The target was an ABM domain-containing protein from Chloroflexota, with the sequence: MICYTTTFLAVPGFEKEVMTILREHVKQSKKEQGLIASQAYRSETEPRRFFVYHVFTDSADNDVRRATKFYGEYILASLHGMFDTESLLMDRYQPITEVDSRHLKTTGA

The starting design was a 69-residue minibinder, with the sequence: SLEEKLDEVVKEYKKIEKDEKDAKKRVLKLHKLILDFMDEIEEAYSDASKEEYAEARDDQFEALNEKLK

Co-folded model of the target and the binder:
Amino acid sequence: MICYTTTFLAVPGFEKEVMTILREHVKQSKKEQGLIASQAYRSETEPRRFFVYHVFTDSADNDVRRATKFYGEYILASLHGMFDTESLLMDRYQPITEVDSRHLKTTGA
Amino acid sequence: SLEEKLDEVVKEYKKIEKDEKDAKKRVLKLHKLILDFMDEIEEAYSDASKEEYAEARDDQFEALNEKLK
């Protein structure tokens, strides 16, 4: 499994608009082949900072490249002028533990 | 054709950038335009495989951003 992360600062005053666009992006990303999970977050301590992750299966390397390309192109077209491009960080993480929601110690409620 | 549609989207994108002076309204109008374009690509590829659709979508968005430079 591979986790892609994206973080950036919204231009001041555009935080709500960024949230609207990221909600739709996460919704659209669920159509991608090999996607296991995706979520978008707004920082509690830096209200202009946003964080998004996408988790893909290992066997979906081509799908990971395609989805990362589309996410970049979608963000570029949609958030044009709404985020600080110098603040953009993208990274790729390998799991240390198994990524399986059923692996959690819960009653499954 | 999607190429003609892409040219129409670019023209409308630039028109919204020029005409809508309220920056927040402008951003949301541009986002709506992008979503509508994505729907048109999806419709044009409704009978295609998921791989064919995804490739076409990605190519169209790459071309879009190139024309908006």

The site was largely helical. On the target, I21, F70 and Y74 offered nonpolar surface, with the loop residues F14, H80 and M82 toward one end and the charged E32, R66 and K69 toward the other. The binder's second helix lay along the target from F14 to F70, its third met the stretch from R66 to L76, and its first reached A77 and H80. Nothing was assayed: all structures and effects on binding were computed.

Each candidate was compared with the parent sequence, meaning the best design up to that point.

Should the binder carry D58L and E62V, the prediction ran, its affinity for the target would fall. In the parent sequence, binder D58 lay against target R66 and K69, and binder E62 formed a salt bridge with that lysine. The candidate could not be placed reliably on the target. Replacing both acids with hydrocarbon beside a basic patch may have cost favorable electrostatics, although neither mutation was tested alone.

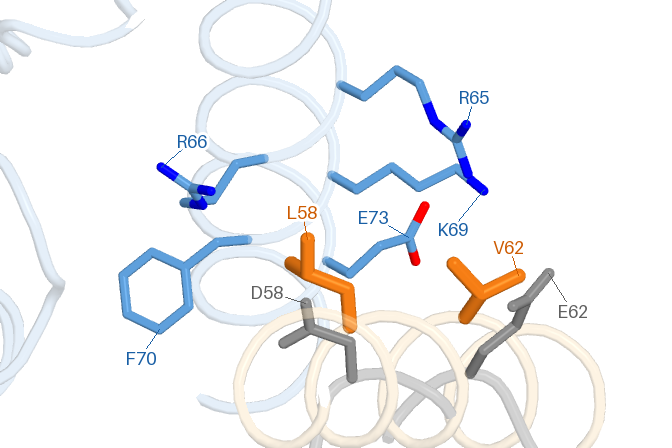
Binder mutations D58L and E62V near target R66, K69 and E73, with old side chains in gray, new ones in orange and target residues in blue. Throughout, dashed lines are the polar contacts of just the one model drawn; a bond that most other predictions lack is treated as absent in the text.

The Y13S and L35E form of the binder was predicted to grip the target far less tightly. Binder Y13 had hydrogen-bonded to the backbone of target A77, and binder L35 had rested against target E24 and Y74. No dependable binding arrangement emerged. Serine lacks the reach of tyrosine, and the new glutamate would have faced another acid, so either change could have been costly.

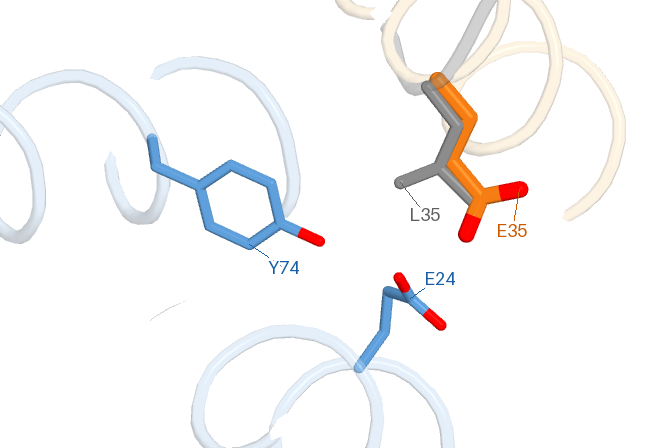
Binder L35E beside target E24 and Y74, with the candidate overlaid on the parent's pose.

H31F and D58S rendered the binder more potent at binding the target in the predictions. Binder H31 had touched target I21 and E24 and hydrogen-bonded to Y74. Phenylalanine gave up that bond but extended its contacts to target H25 and S78. Binder S58 hydrogen-bonded to the backbone of target R66 and met F70. A nonpolar ring beside I21 and a small hydroxyl near the backbone were both plausible gains, and the pair entered the parent sequence.

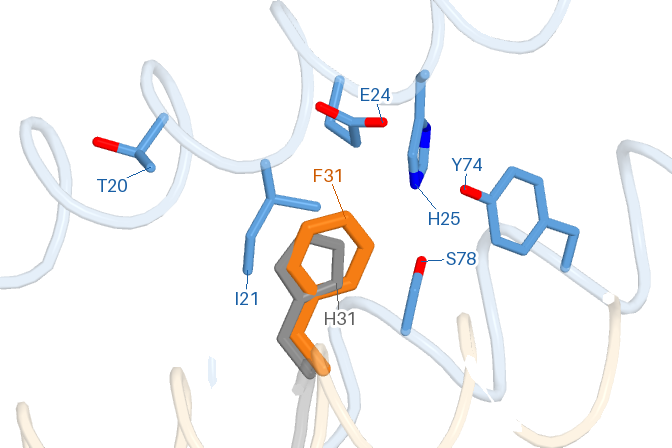
Binder H31F among target I21, E24, H25, Y74 and S78.

Modelled binding under Y13M and S58M was severely impaired. The mutations removed the hydroxyls with which binder Y13 and S58 had bonded to the target backbone at A77 and R66, respectively. Methionine could replace neither bond and might have crowded position 58, but the resulting complex was too uncertain to show this.

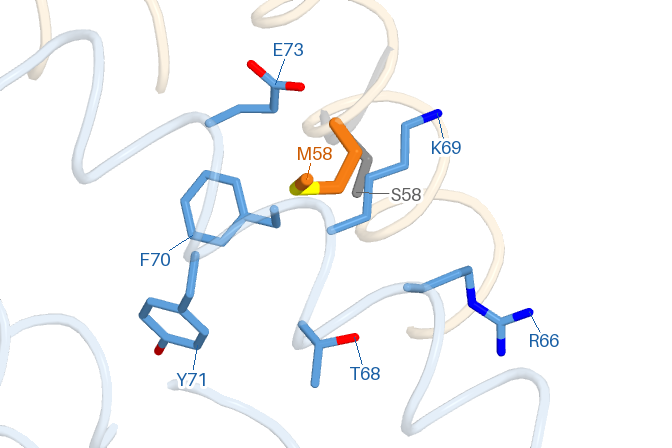
Binder S58M near target R66, K69 and F70, with the candidate superimposed on the parent's pose.

Consider F31Q. Relative to the parent sequence, the computed affinity was lowered. Binder F31 had nestled against target I21, E24, H25 and S78, whereas glutamine only grazed S78, H80 and M82. The whole binder shifted, gaining contacts with target G81 and T85 but losing the hydrogen bond from binder K24 to the backbone of target G13. This single mutation suggested that the ring helped to seat the second helix.

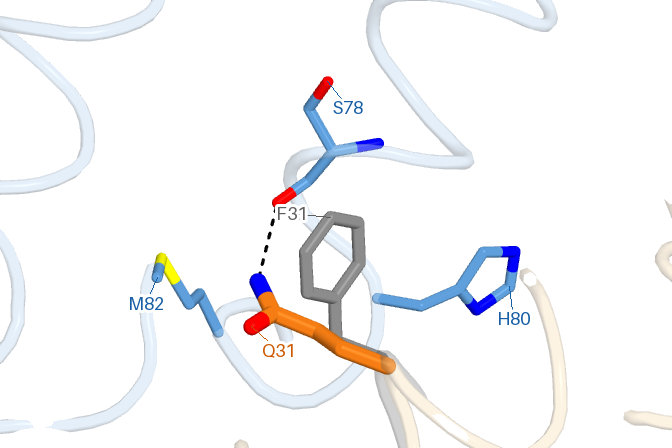
Binder F31Q near target S78, H80 and M82, with the parent overlaid on the candidate's pose.

The V27S and R57I variant was expected to lose much of its affinity. Binder V27 had fitted against target F14, E17 and M82, while binder R57 formed a salt bridge with target E32 and leaned on F70. The candidate's placement was unresolved. It had traded a nonpolar contact for a polar side chain at one end and surrendered a charge pair at the other, and either could have mattered.

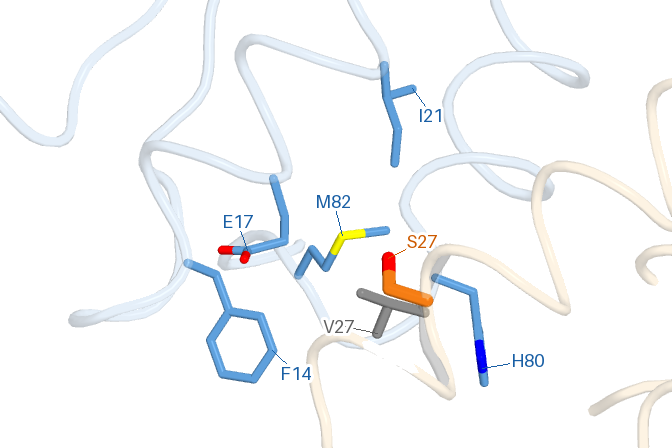
Binder V27S near target F14, E17 and M82, with the candidate laid over the parent's pose.

Should the binder carry A54Q and L64A, its affinity was predicted to fall sharply. Binder A54 and L64 had only brushed target R66 and A77, respectively, and no trustworthy complex was obtained for the candidate. Such faint contacts did not explain the loss. Crowding by glutamine or weaker packing within the binder remained possibilities.

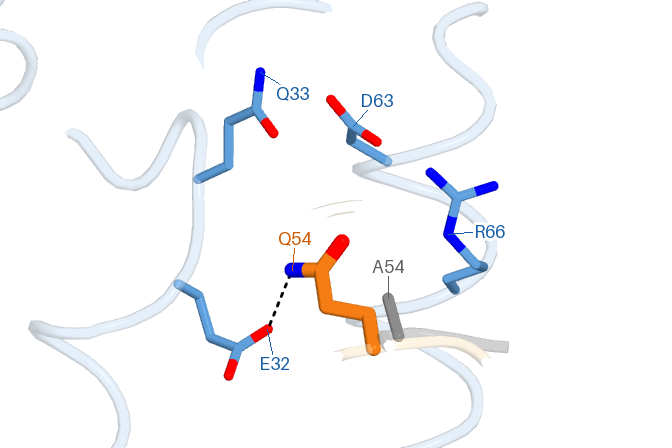
Binder A54Q near target E32, Q33, D63 and R66.

The L30R and E55D form gripped the target more tightly in the model. Binder L30 had made no lasting contact, but arginine reached the backbone of target H80 and hydrogen-bonded to it. At binder position 55, the shorter acid exchanged a salt bridge with target R65 for one with R66. These interactions apparently outweighed the loss of binder S58's contact with target F70 and a new proximity between two acids, binder E51 and target D63. Both mutations were carried forward.

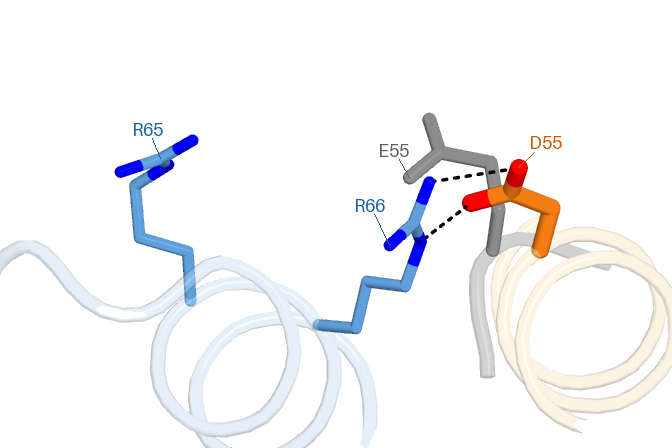
Binder E55D beside target R65 and R66.

Y13S and N65K were predicted to leave the binder much less potent at binding the target. Binder Y13 by now only skimmed target H80, and serine made no persistent contact. Binder N65 had hydrogen-bonded to the side chain of target E73 and the backbone at E73 and A77, whereas lysine scarcely met E73. The compact amide probably suited this position better than a long, flexible cation, even beside an acid, though Y13S may have shared in the loss.

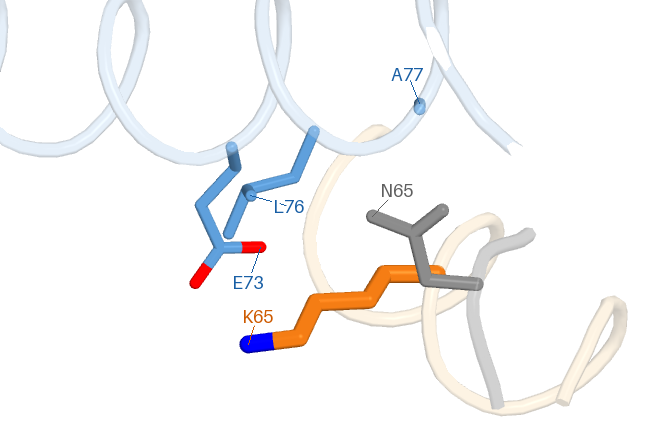
Binder N65K near target E73, L76 and A77.

Predicted binding under M38Y and S58N was essentially preserved. Binder Y38 kept methionine's contacts with target Q28 and F70 but lost Y74. Binder N58 retained serine's contact with target K69, met F70 and hydrogen-bonded to the backbone at R66 and F70. Gains and losses may have cancelled, and the parent sequence was retained.

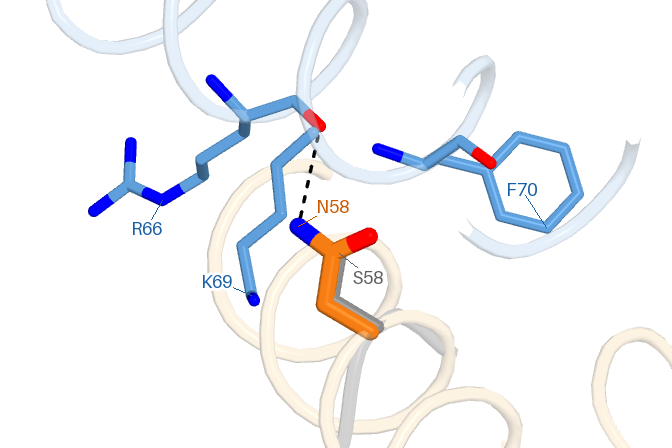
Binder S58N beside target R66, K69 and F70.

Consider Y13W. The modelled affinity was raised above that of the parent sequence. Where the binder's tyrosine had made only glancing contact with target H80, tryptophan settled against it. The larger ring system presumably bridged the gap from the first helix more fully. Made alone, this mutation could be credited with the gain, and it was kept.

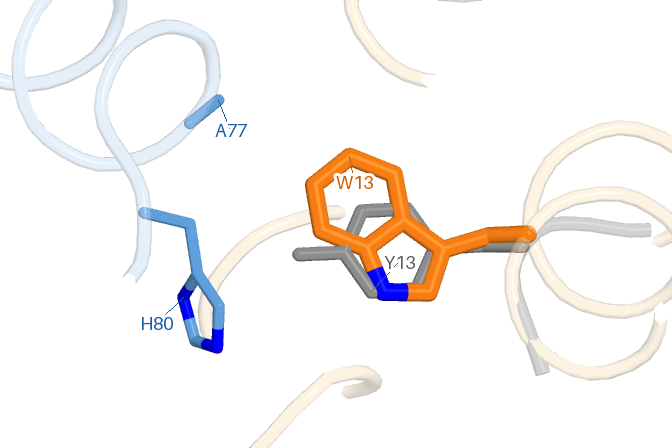
Binder Y13W near target A77 and H80.

The F31N and S58D variant was predicted to lose a great deal of affinity, and it found no well-defined position on the target. Binder F31 had covered target I21, E24 and S78, and binder S58 had adjoined K69. Asparagine, like glutamine earlier, put an amide in place of the ring, consistent with a need for nonpolar bulk there. The effect of restoring aspartate at 58 could not be separated out.

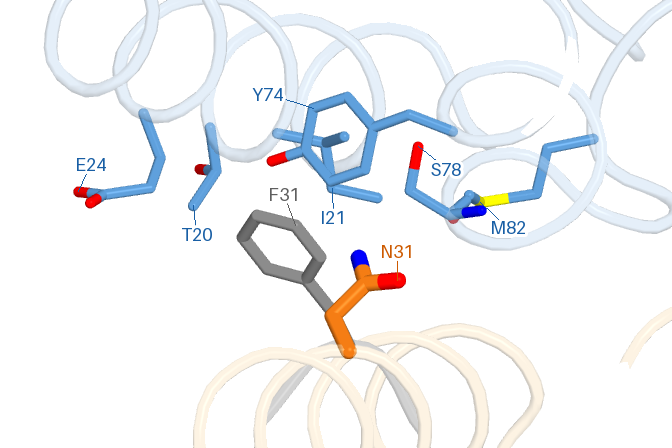
Binder F31N near target I21, E24 and S78, with the candidate overlaid on the parent's pose.

Should the binder carry R57Q and E62L, its computed affinity would drop steeply. Binder Q57 still touched target F70 but lacked arginine's salt bridge with E32. Binder L62 stayed against target E73, removing a close approach of like charges. Any relief was apparently outweighed by the lost bridge or by losses elsewhere: binder M38 left target F70, and binder N65 lost its hydrogen bond to A77.

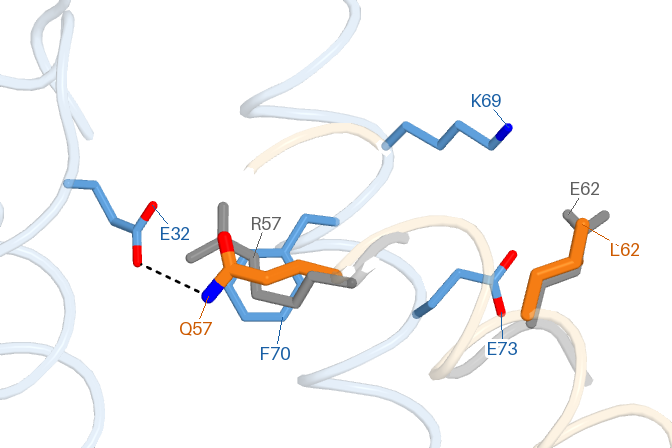
Binder R57Q and E62L near target E32, K69, F70 and E73.

The E51Q and R57Y form was expected to hold the target far less tightly. Binder Q51 removed the charge opposing target D63 and hydrogen-bonded to R66. Binder Y57 kept the contact with target F70 but not the bridge to E32, and binder M38 and N65 suffered the same losses as in the preceding candidate. Every replacement of R57 had accompanied a large predicted loss, which pointed to its charge, although each came with a second mutation.

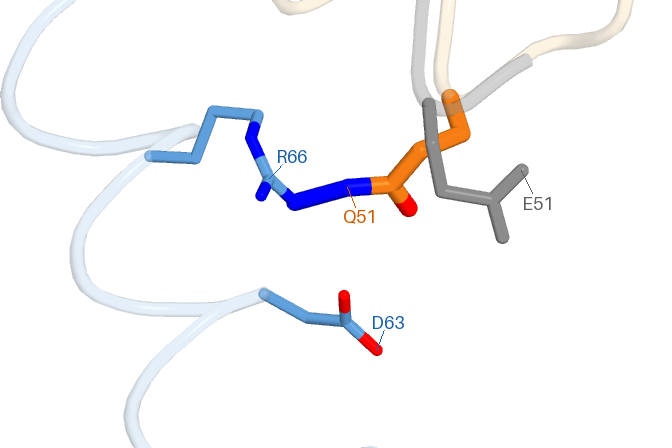
Binder E51Q beside target D63 and R66.

I34V and M38W made the binder more potent at binding the target, according to the model. Binder W38 kept methionine's contacts with target Q28, F70 and Y74 and added Y71. Binder V34, though smaller than isoleucine, touched target A77 and S78 as well as Y74. A broad indole plausibly suited this aromatic cluster, with valine perhaps making room one helical turn away. The two passed together into the parent sequence.

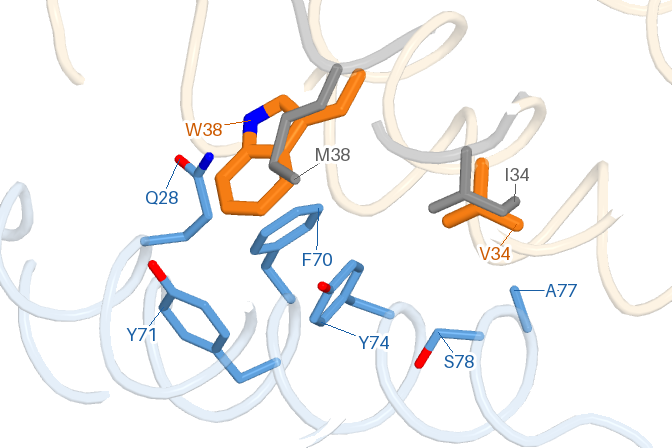
Binder M38W and I34V against target Q28, F70, Y71, Y74, A77 and S78.

Computed binding under L28D and E51D was greatly impaired. Binder L28 had lain against target E17, and aspartate lost that contact. Binder D51 gained a salt bridge with target R66 but, like the glutamate before it, remained close to D63. Placing an acid near target E17 was a likely liability, one that new polar contacts elsewhere apparently could not offset.

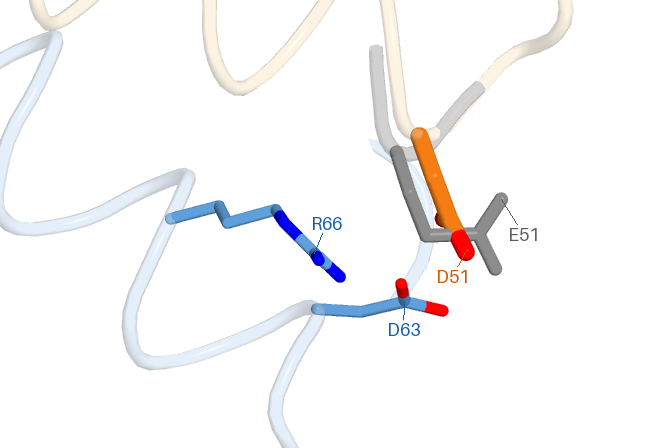
Binder E51D beside target D63 and R66.

Consider A23P and K67R. The predicted affinity was neither appreciably raised nor lowered. Binder P23 touched target F14 as alanine had, and neither lysine nor arginine at binder position 67 engaged the target consistently. The interface changed little beyond binder V34 losing its contact with target S78, and neither mutation was adopted.

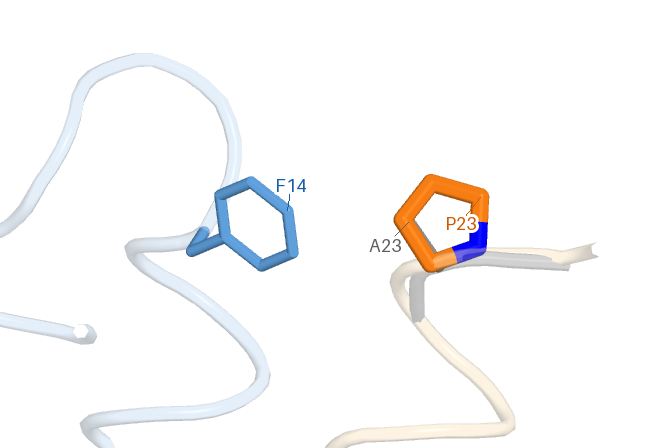
Binder A23P beside target F14.

The best design overall thus carried Y13W, L30R, H31F, I34V, M38W, E55D and D58S. It was predicted to bind far better than the starting design, through a confidently modelled interface.

Its sequence was: SLEEKLDEVVKEWKKIEKDEKDAKKRVLKRFKLVLDFWDEIEEAYSDASKEEYADARSDQFEALNEKLK

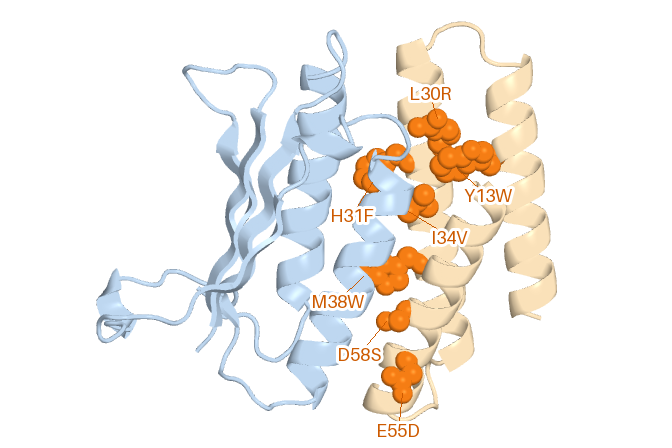
The final complex, with the target in pale blue, the binder in pale orange and side chains that differ from the start as orange spheres.

The predictions favored a nonpolar face along the binder's second helix: V27 against target F14 and M82, F31 against I21, V34 and L35 against Y74, and W38 against the cluster of F70, Y71 and Y74. At target H80, they favored a large ring at binder position 13 and an arginine at 30 able to reach the backbone. The evidence was clearest at 13 and 31, where single mutations were tested.

On the third helix, the favored pattern set polar residues around binder F61, which lay against target F70 and Y74. Binder R57 paired with target E32, binder D55 paired with target R66, and binder N65 hydrogen-bonded at target E73 and A77. Binder position 58 appeared to suit a small, neutral, polar residue such as serine or asparagine.

The predictions counted against amides at binder position 31 and, less directly because the mutations came in pairs, against losing R57 or N65, shrinking the ring at 13, making 27 polar, placing bulky nonpolar residues at 58, and introducing acids at 28 or 35, opposite the target's E17 and E24.